Scientist: The target is a pentapeptide repeat-containing protein from Candidatus Handelsmanbacteria bacterium.

Target sequence: MANDGHLKILHDETDVWNRWREENAHVMPDLNSADVGGANFRNADLNGANLRLAELGGADFSYATWTDGSKCAQGAIGGCNGG

Starting antibody Fv, each chain numbered sequentially: VH: EVQLLQSGAELVRPGALVKLSCKASGFSITEYKMHWVKQRPEQGLEWFGWIVARYDVTIYDPKFQGKASITADTSSNTAYLQLSSLTSEDTAVYYCAGGKLGEAAFAYWGQGTSVTVSS VL: DVLMTQTPLSLPVSLGDQASISCRSSQSLLDSKGNTKLEWYLQKPGQSPKLLIYKVSNRASGVPDRFSGSGSGTDFTLKISRVEAEDLGVYYCFQAAEEPYTFGGGTKLEIK

Colleague: Every structure and binding outcome here is a prediction from modelling, not a measurement.

Scientist: The first trial swaps heavy Leu101 to Phe and Gly102 to Arg in CDR-H3, and light Lys33 to Tyr in CDR-L1. Is that a stronger binder than the start?

Colleague: Yes, it is predicted stronger, and becomes the running best. Heavy Phe101 keeps leucine's packing on target Asp12 and Glu13 and also reaches Val16. Heavy Arg102 keeps the backbone hydrogen bond to Glu13 and adds bonds to the backbone of His11 and Asp12. Light Tyr33 still lies against target Asn40, but trades a bond to that backbone for one to Thr14's, and covers Glu13.

Heavy Tyr55 stops packing on target Asp12, and light Tyr101 loses its bond to Asp15. The closer enclosure of Glu13 may outweigh that, though no single swap can take the credit.

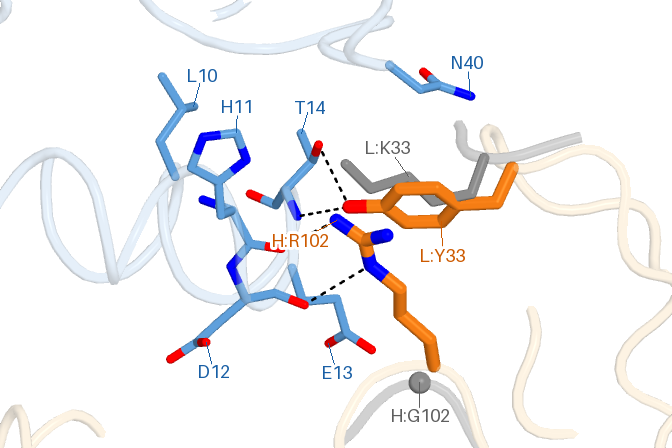
Light Lys33 to Tyr and heavy Gly102 to Arg near target His11, Asp12, Glu13, Thr14 and Asn40, with old side chains gray, new ones orange and the target blue. Dashes in these pictures mark polar contacts in a single prediction; only those that persist from model to model count as bonds in the text.

Scientist: Would I regret ordering heavy Arg102 to Met?

Colleague: Probably; predicted binding gets worse. Methionine keeps the backbone bond to target Glu13 and packs against it, but the bonds to the His11 and Asp12 backbone disappear. That suggests this spot needs a hydrogen-bond donor more than a greasy chain.

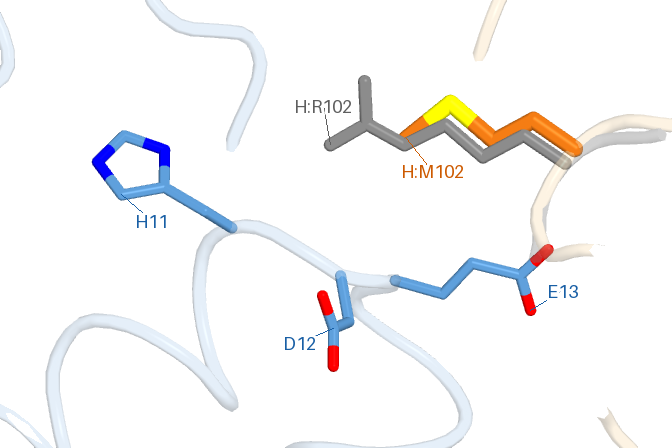
Heavy Arg102 to Met beside target His11, Asp12 and Glu13.

Scientist: Do heavy Thr58 to Ile, in CDR-H2, and heavy Phe101 to Leu compromise binding?

Colleague: Yes, they are predicted to. Position 58 bonds to target Arg19 and Glu23 through its backbone, which isoleucine preserves. Leu101, however, touches only Asp12, giving up Glu13 and Val16. Heavy Arg102 picks up packing on Glu13, but heavy Trp50, Val52 and Val57 lose their packing on target Arg19, Val16 and Glu23, respectively. Losing the ring is the likelier cause, though it isn't isolated.

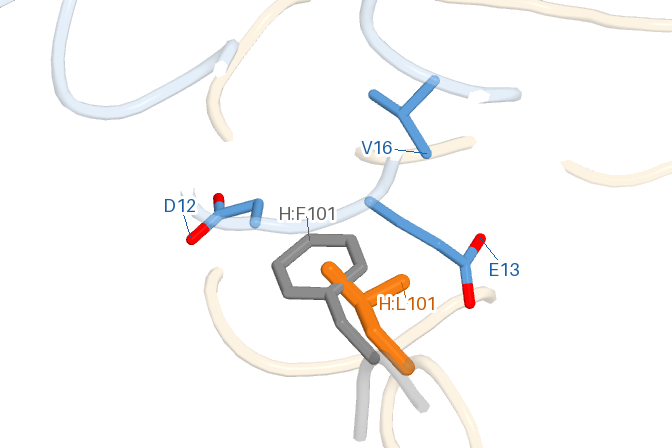
Heavy Phe101 to Leu beside target Asp12, Glu13 and Val16.

Scientist: Suppose the running best acquires heavy Glu31 to Asp, heavy Val57 to Lys and light Tyr33 to Lys. Which way would binding move?

Colleague: Sharply downward, most likely, and the model finds no reliable pose. In the running best, heavy Glu31 in CDR-H1 only grazes target Lys8, while heavy Val57 in CDR-H2 rests on Arg19, Trp20 and Glu23. Lysine at 57 would bring positive charge beside Arg19, and reverting light Tyr33 removes a ring from Glu13. Either could contribute.

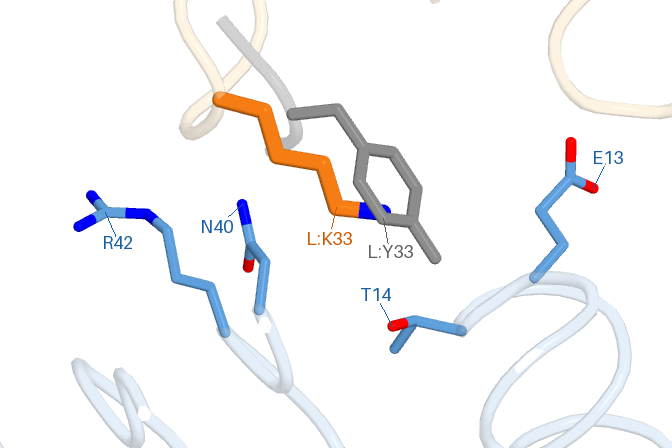
Light Tyr33 to Lys, laid onto the earlier pose, near target Glu13, Thr14, Asn40 and Arg42.

Scientist: Could heavy Tyr55 to Leu, in CDR-H2, with light Tyr33 to Asn weaken the interaction?

Colleague: Unlikely; it should stay similar, so the running best stands. Tyr55 packs on target Ile9 and Val16 and hydrogen-bonds to Asp12, whereas leucine settles against Ile9 and Trp20. Light Asn33 gives up the ring's packing but bonds to target Thr14 and, through its backbone, Asn40.

Heavy Glu31 gains a salt bridge to target Lys8, heavy Arg102 packs on Asp12 and Glu13, and heavy Thr58 loses its bond to Glu23. Gains and losses may simply cancel.

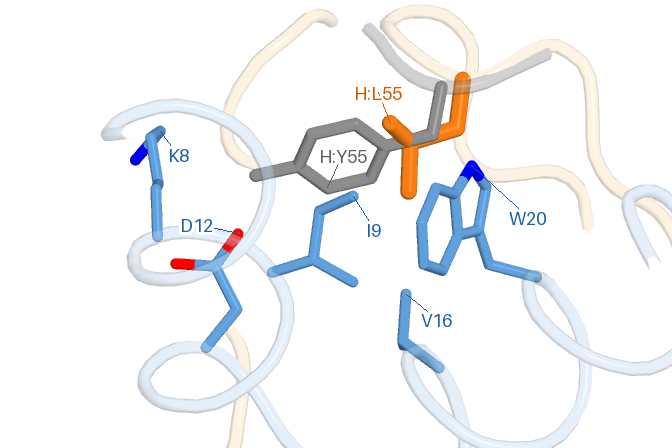
Heavy Tyr55 to Leu among target Lys8, Ile9, Asp12, Val16 and Trp20.

Scientist: Do heavy Asp56 to Glu and light Ser32 to Gly strengthen binding?

Colleague: No, predicted binding stays about the same. Heavy Asp56 in CDR-H2 only brushes target Glu23, and glutamate makes no lasting contact. Light Ser32 in CDR-L1 bonds to target Asn40 and Arg42 through its backbone, which glycine does equally well. Neither original side chain seems to contribute much.

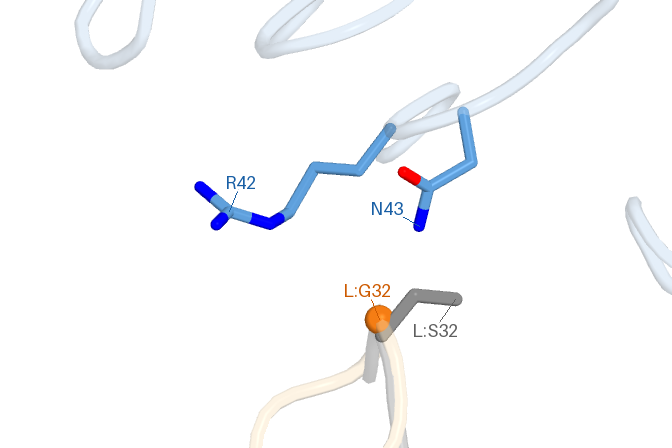
Light Ser32 to Gly near target Arg42 and Asn43.

Scientist: Is the heavy Lys33 to Arg variant a stronger binder than the running best?

Colleague: No, it is predicted to be far weaker, with no dependable pose. This CDR-H1 lysine forms a salt bridge with target Glu13. Arginine keeps the charge, so I infer that its broader, longer tip doesn't fit the site.

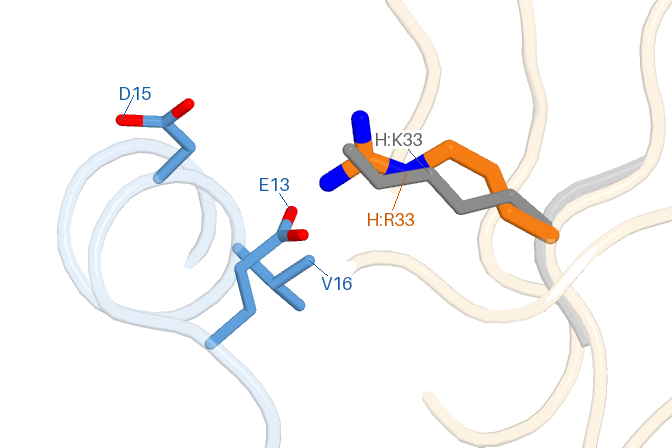
Heavy Lys33 to Arg, laid onto the earlier pose, near target Glu13, Asp15 and Val16.

Scientist: Is heavy Asp56 to Phe something I'd regret ordering?

Colleague: Not really; predicted binding is about unchanged, and the swap isn't kept. Like aspartate, phenylalanine only skims target Glu23, so the ring apparently has little to bury against. Light Ser32 loses its backbone bond to target Arg42 without evident cost.

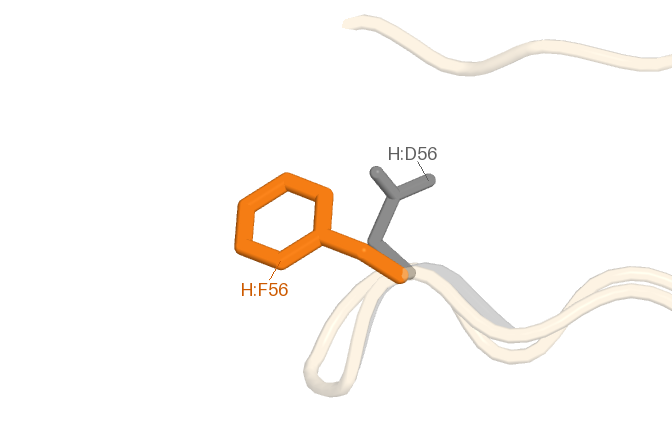
Heavy Asp56 to Phe, with no target residue close enough to be drawn.

Scientist: Does heavy Tyr55 to Phe, together with heavy Asp56 to Glu, compromise binding?

Colleague: Yes, severely in the prediction, and no trustworthy pose emerges. Glu56 is tolerated in an earlier trial, so suspicion falls on Phe55, which lacks the hydroxyl that bonds to target Asp12. Yet leucine lacks it too and holds up in its own trial. Perhaps a rigid ring suits this spot only with that anchor, but the contacts don't settle it.

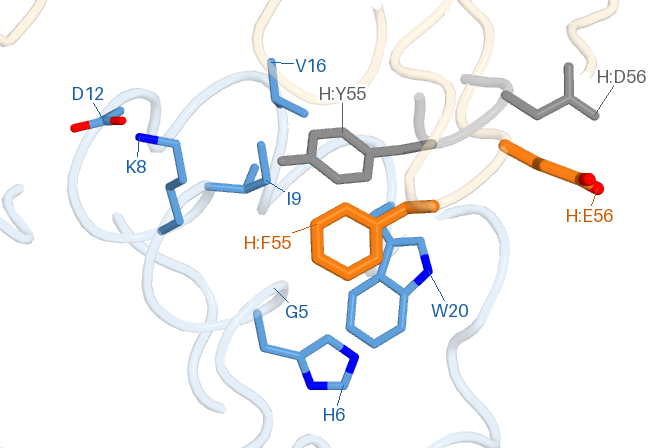
Heavy Tyr55 to Phe and Asp56 to Glu, with target Lys8, Ile9, Asp12, Val16 and Trp20.

Scientist: If the running best acquires heavy Lys33 to Asn, Tyr55 to Lys and Arg102 to Asn, where does binding go?

Colleague: Steeply down, most likely, with no convincing pose. Asn33 cannot form the salt bridge to target Glu13. Lys55 would put a charge against hydrophobic Ile9 and Val16, and Asn102 is probably too short to reach the His11 and Asp12 backbone. The blame can't be divided among them.

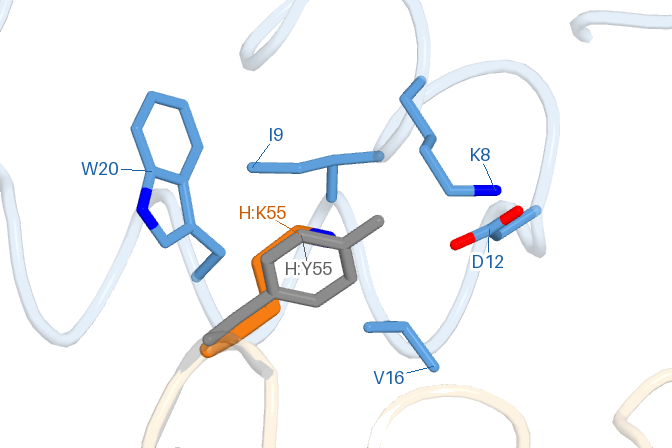
Heavy Tyr55 to Lys, laid onto the earlier pose, among target Lys8, Ile9, Asp12, Val16 and Trp20.

Scientist: Could heavy Phe101 to Tyr, light Ser32 to Leu and light Tyr33 to Phe weaken the interaction?

Colleague: Yes, they likely weaken it greatly, and the model can't place the antibody reliably. Heavy Tyr101 adds a hydroxyl where the ring packs on target Asp12, Glu13 and Val16. Light Leu32 brings a greasy group near polar Asn40 and Arg42, and light Phe33 cannot bond to the Thr14 backbone. This trial alone can't separate those effects.

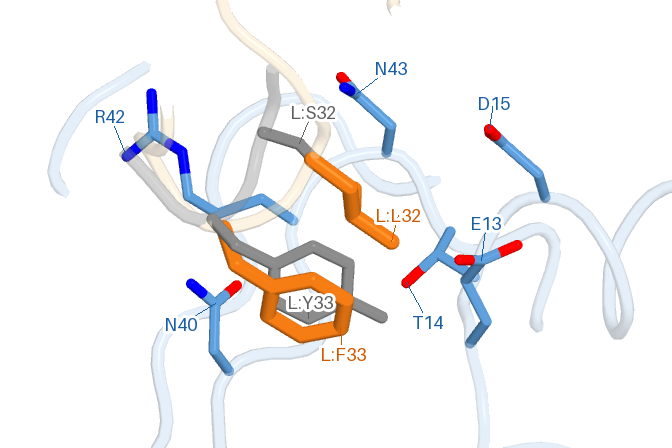
Light Ser32 to Leu and Tyr33 to Phe, laid onto the earlier pose, near target Glu13, Thr14, Asp15, Asn40, Arg42 and Asn43.

Scientist: Do light Ser32 to Gln and light Glu98 to Asp strengthen binding?

Colleague: Yes, predicted binding improves, and both swaps enter the running best. Where serine offers backbone bonds to the target loop at Asn40 and Arg42, glutamine's longer amide reaches Thr14 and Asp15 on a helix and hydrogen-bonds to both. Light position 98, in CDR-L3, has no persistent contact either way. Gln32 is thus the plausible contributor, though it isn't tested alone.

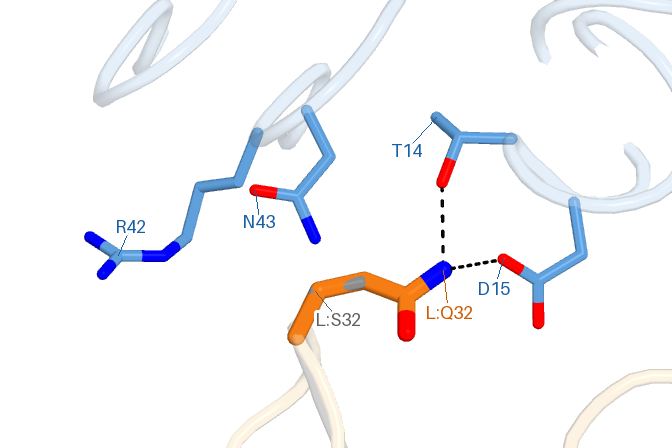
Light Ser32 to Gln near target Thr14, Asp15, Arg42 and Asn43.

Scientist: Is light Tyr33 to Phe, on its own, a stronger binder?

Colleague: No, it is predicted far weaker, without a credible pose. The ring that packs on target Glu13 and Asn40 remains, and only the hydroxyl goes. That points to the bond with the Thr14 backbone, and fits the tolerated asparagine, which also bonds to Thr14.

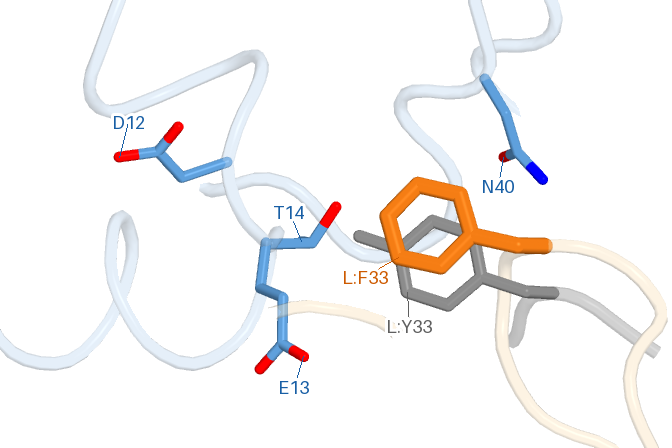
Light Tyr33 to Phe near target Asp12, Glu13, Thr14 and Asn40.

Scientist: Would I regret ordering heavy Asp56 to Ala, heavy Arg102 to Lys and light Gln32 to Asn?

Colleague: Not really; predicted binding is about level, so the running best stays. Heavy Ala56 remains at the fringe by target Glu23. Heavy Lys102 loses the bond to Asp12 but keeps those to His11 and Glu13, and packs on Glu13, so another long donor seems workable. The shorter light Asn32 leaves Thr14 and Asp15, instead bonding to Asn40 and Asn43 and packing on Arg42 and Asn43, which may compensate.

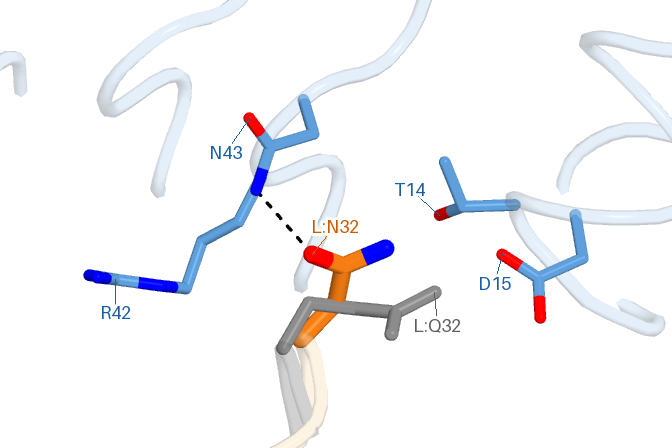
Light Gln32 to Asn near target Thr14, Asp15, Arg42 and Asn43.

Scientist: Does heavy Tyr55 to Ile compromise binding?

Colleague: No, it's a predicted improvement and becomes the running best. Isoleucine gives up Val16 and the hydrogen bond to Asp12, and packs on target Ile9 and Trp20. Two salt bridges appear: heavy Glu31 with target Lys8, and heavy Arg54 with target Asp12. A compact aliphatic side chain seems to suit this hydrophobic patch, and may free Asp12 for the arginine. Leucine packs similarly, but its accompanying swap prevents a direct comparison.

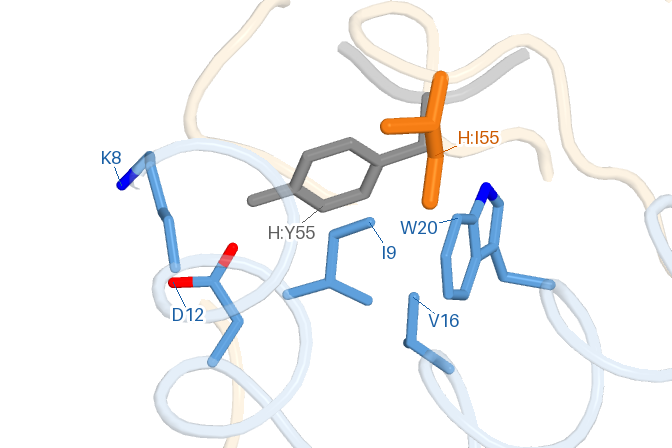
Heavy Tyr55 to Ile among target Lys8, Ile9, Asp12, Val16 and Trp20.

Scientist: Which design is best overall?

Colleague: That one, carrying heavy Ile55, Phe101 and Arg102 with light Gln32, Tyr33 and Asp98. It is predicted to bind far better than the start, with moderate confidence in its interface.

Final sequence: VH: EVQLLQSGAELVRPGALVKLSCKASGFSITEYKMHWVKQRPEQGLEWFGWIVARIDVTIYDPKFQGKASITADTSSNTAYLQLSSLTSEDTAVYYCAGGKFREAAFAYWGQGTSVTVSS VL: DVLMTQTPLSLPVSLGDQASISCRSSQSLLDQYGNTKLEWYLQKPGQSPKLLIYKVSNRASGVPDRFSGSGSGTDFTLKISRVEAEDLGVYYCFQAADEPYTFGGGTKLEIK

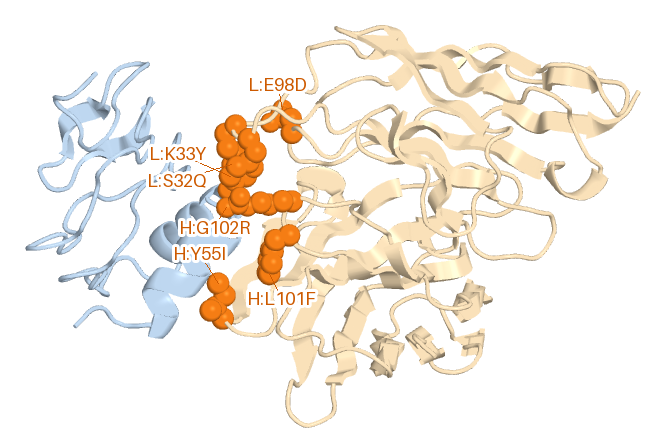
The whole final complex, with the target pale blue, the binder pale orange and side chains that differ from the start as orange spheres.

Scientist: So what does this target want from a binder?

Colleague: The predictions favor surrounding target Glu13 and satisfying the polar groups beside it. That means lysine at heavy 33 for the salt bridge, phenylalanine at heavy 101 for packing, and a long donor such as arginine at heavy 102. Light 33 needs a hydrogen bond to target Thr14, as tyrosine supplies, and light 32 does well with an amide.

Along the helices, they favor isoleucine at heavy 55 against target Ile9 and Trp20, with heavy Trp50, Val52, Val57 and Ile59 covering Val16, Arg19 and Trp20. Heavy Glu31 and Arg54 pair with target Lys8 and Asp12, while heavy 56 appears to matter little.

They argue against arginine at heavy 33, methionine at heavy 102 and phenylalanine at light 33. Less certainly, since these come with other swaps, they disfavor phenylalanine at heavy 55, lysine at heavy 55 or 57, and leucine at heavy 101.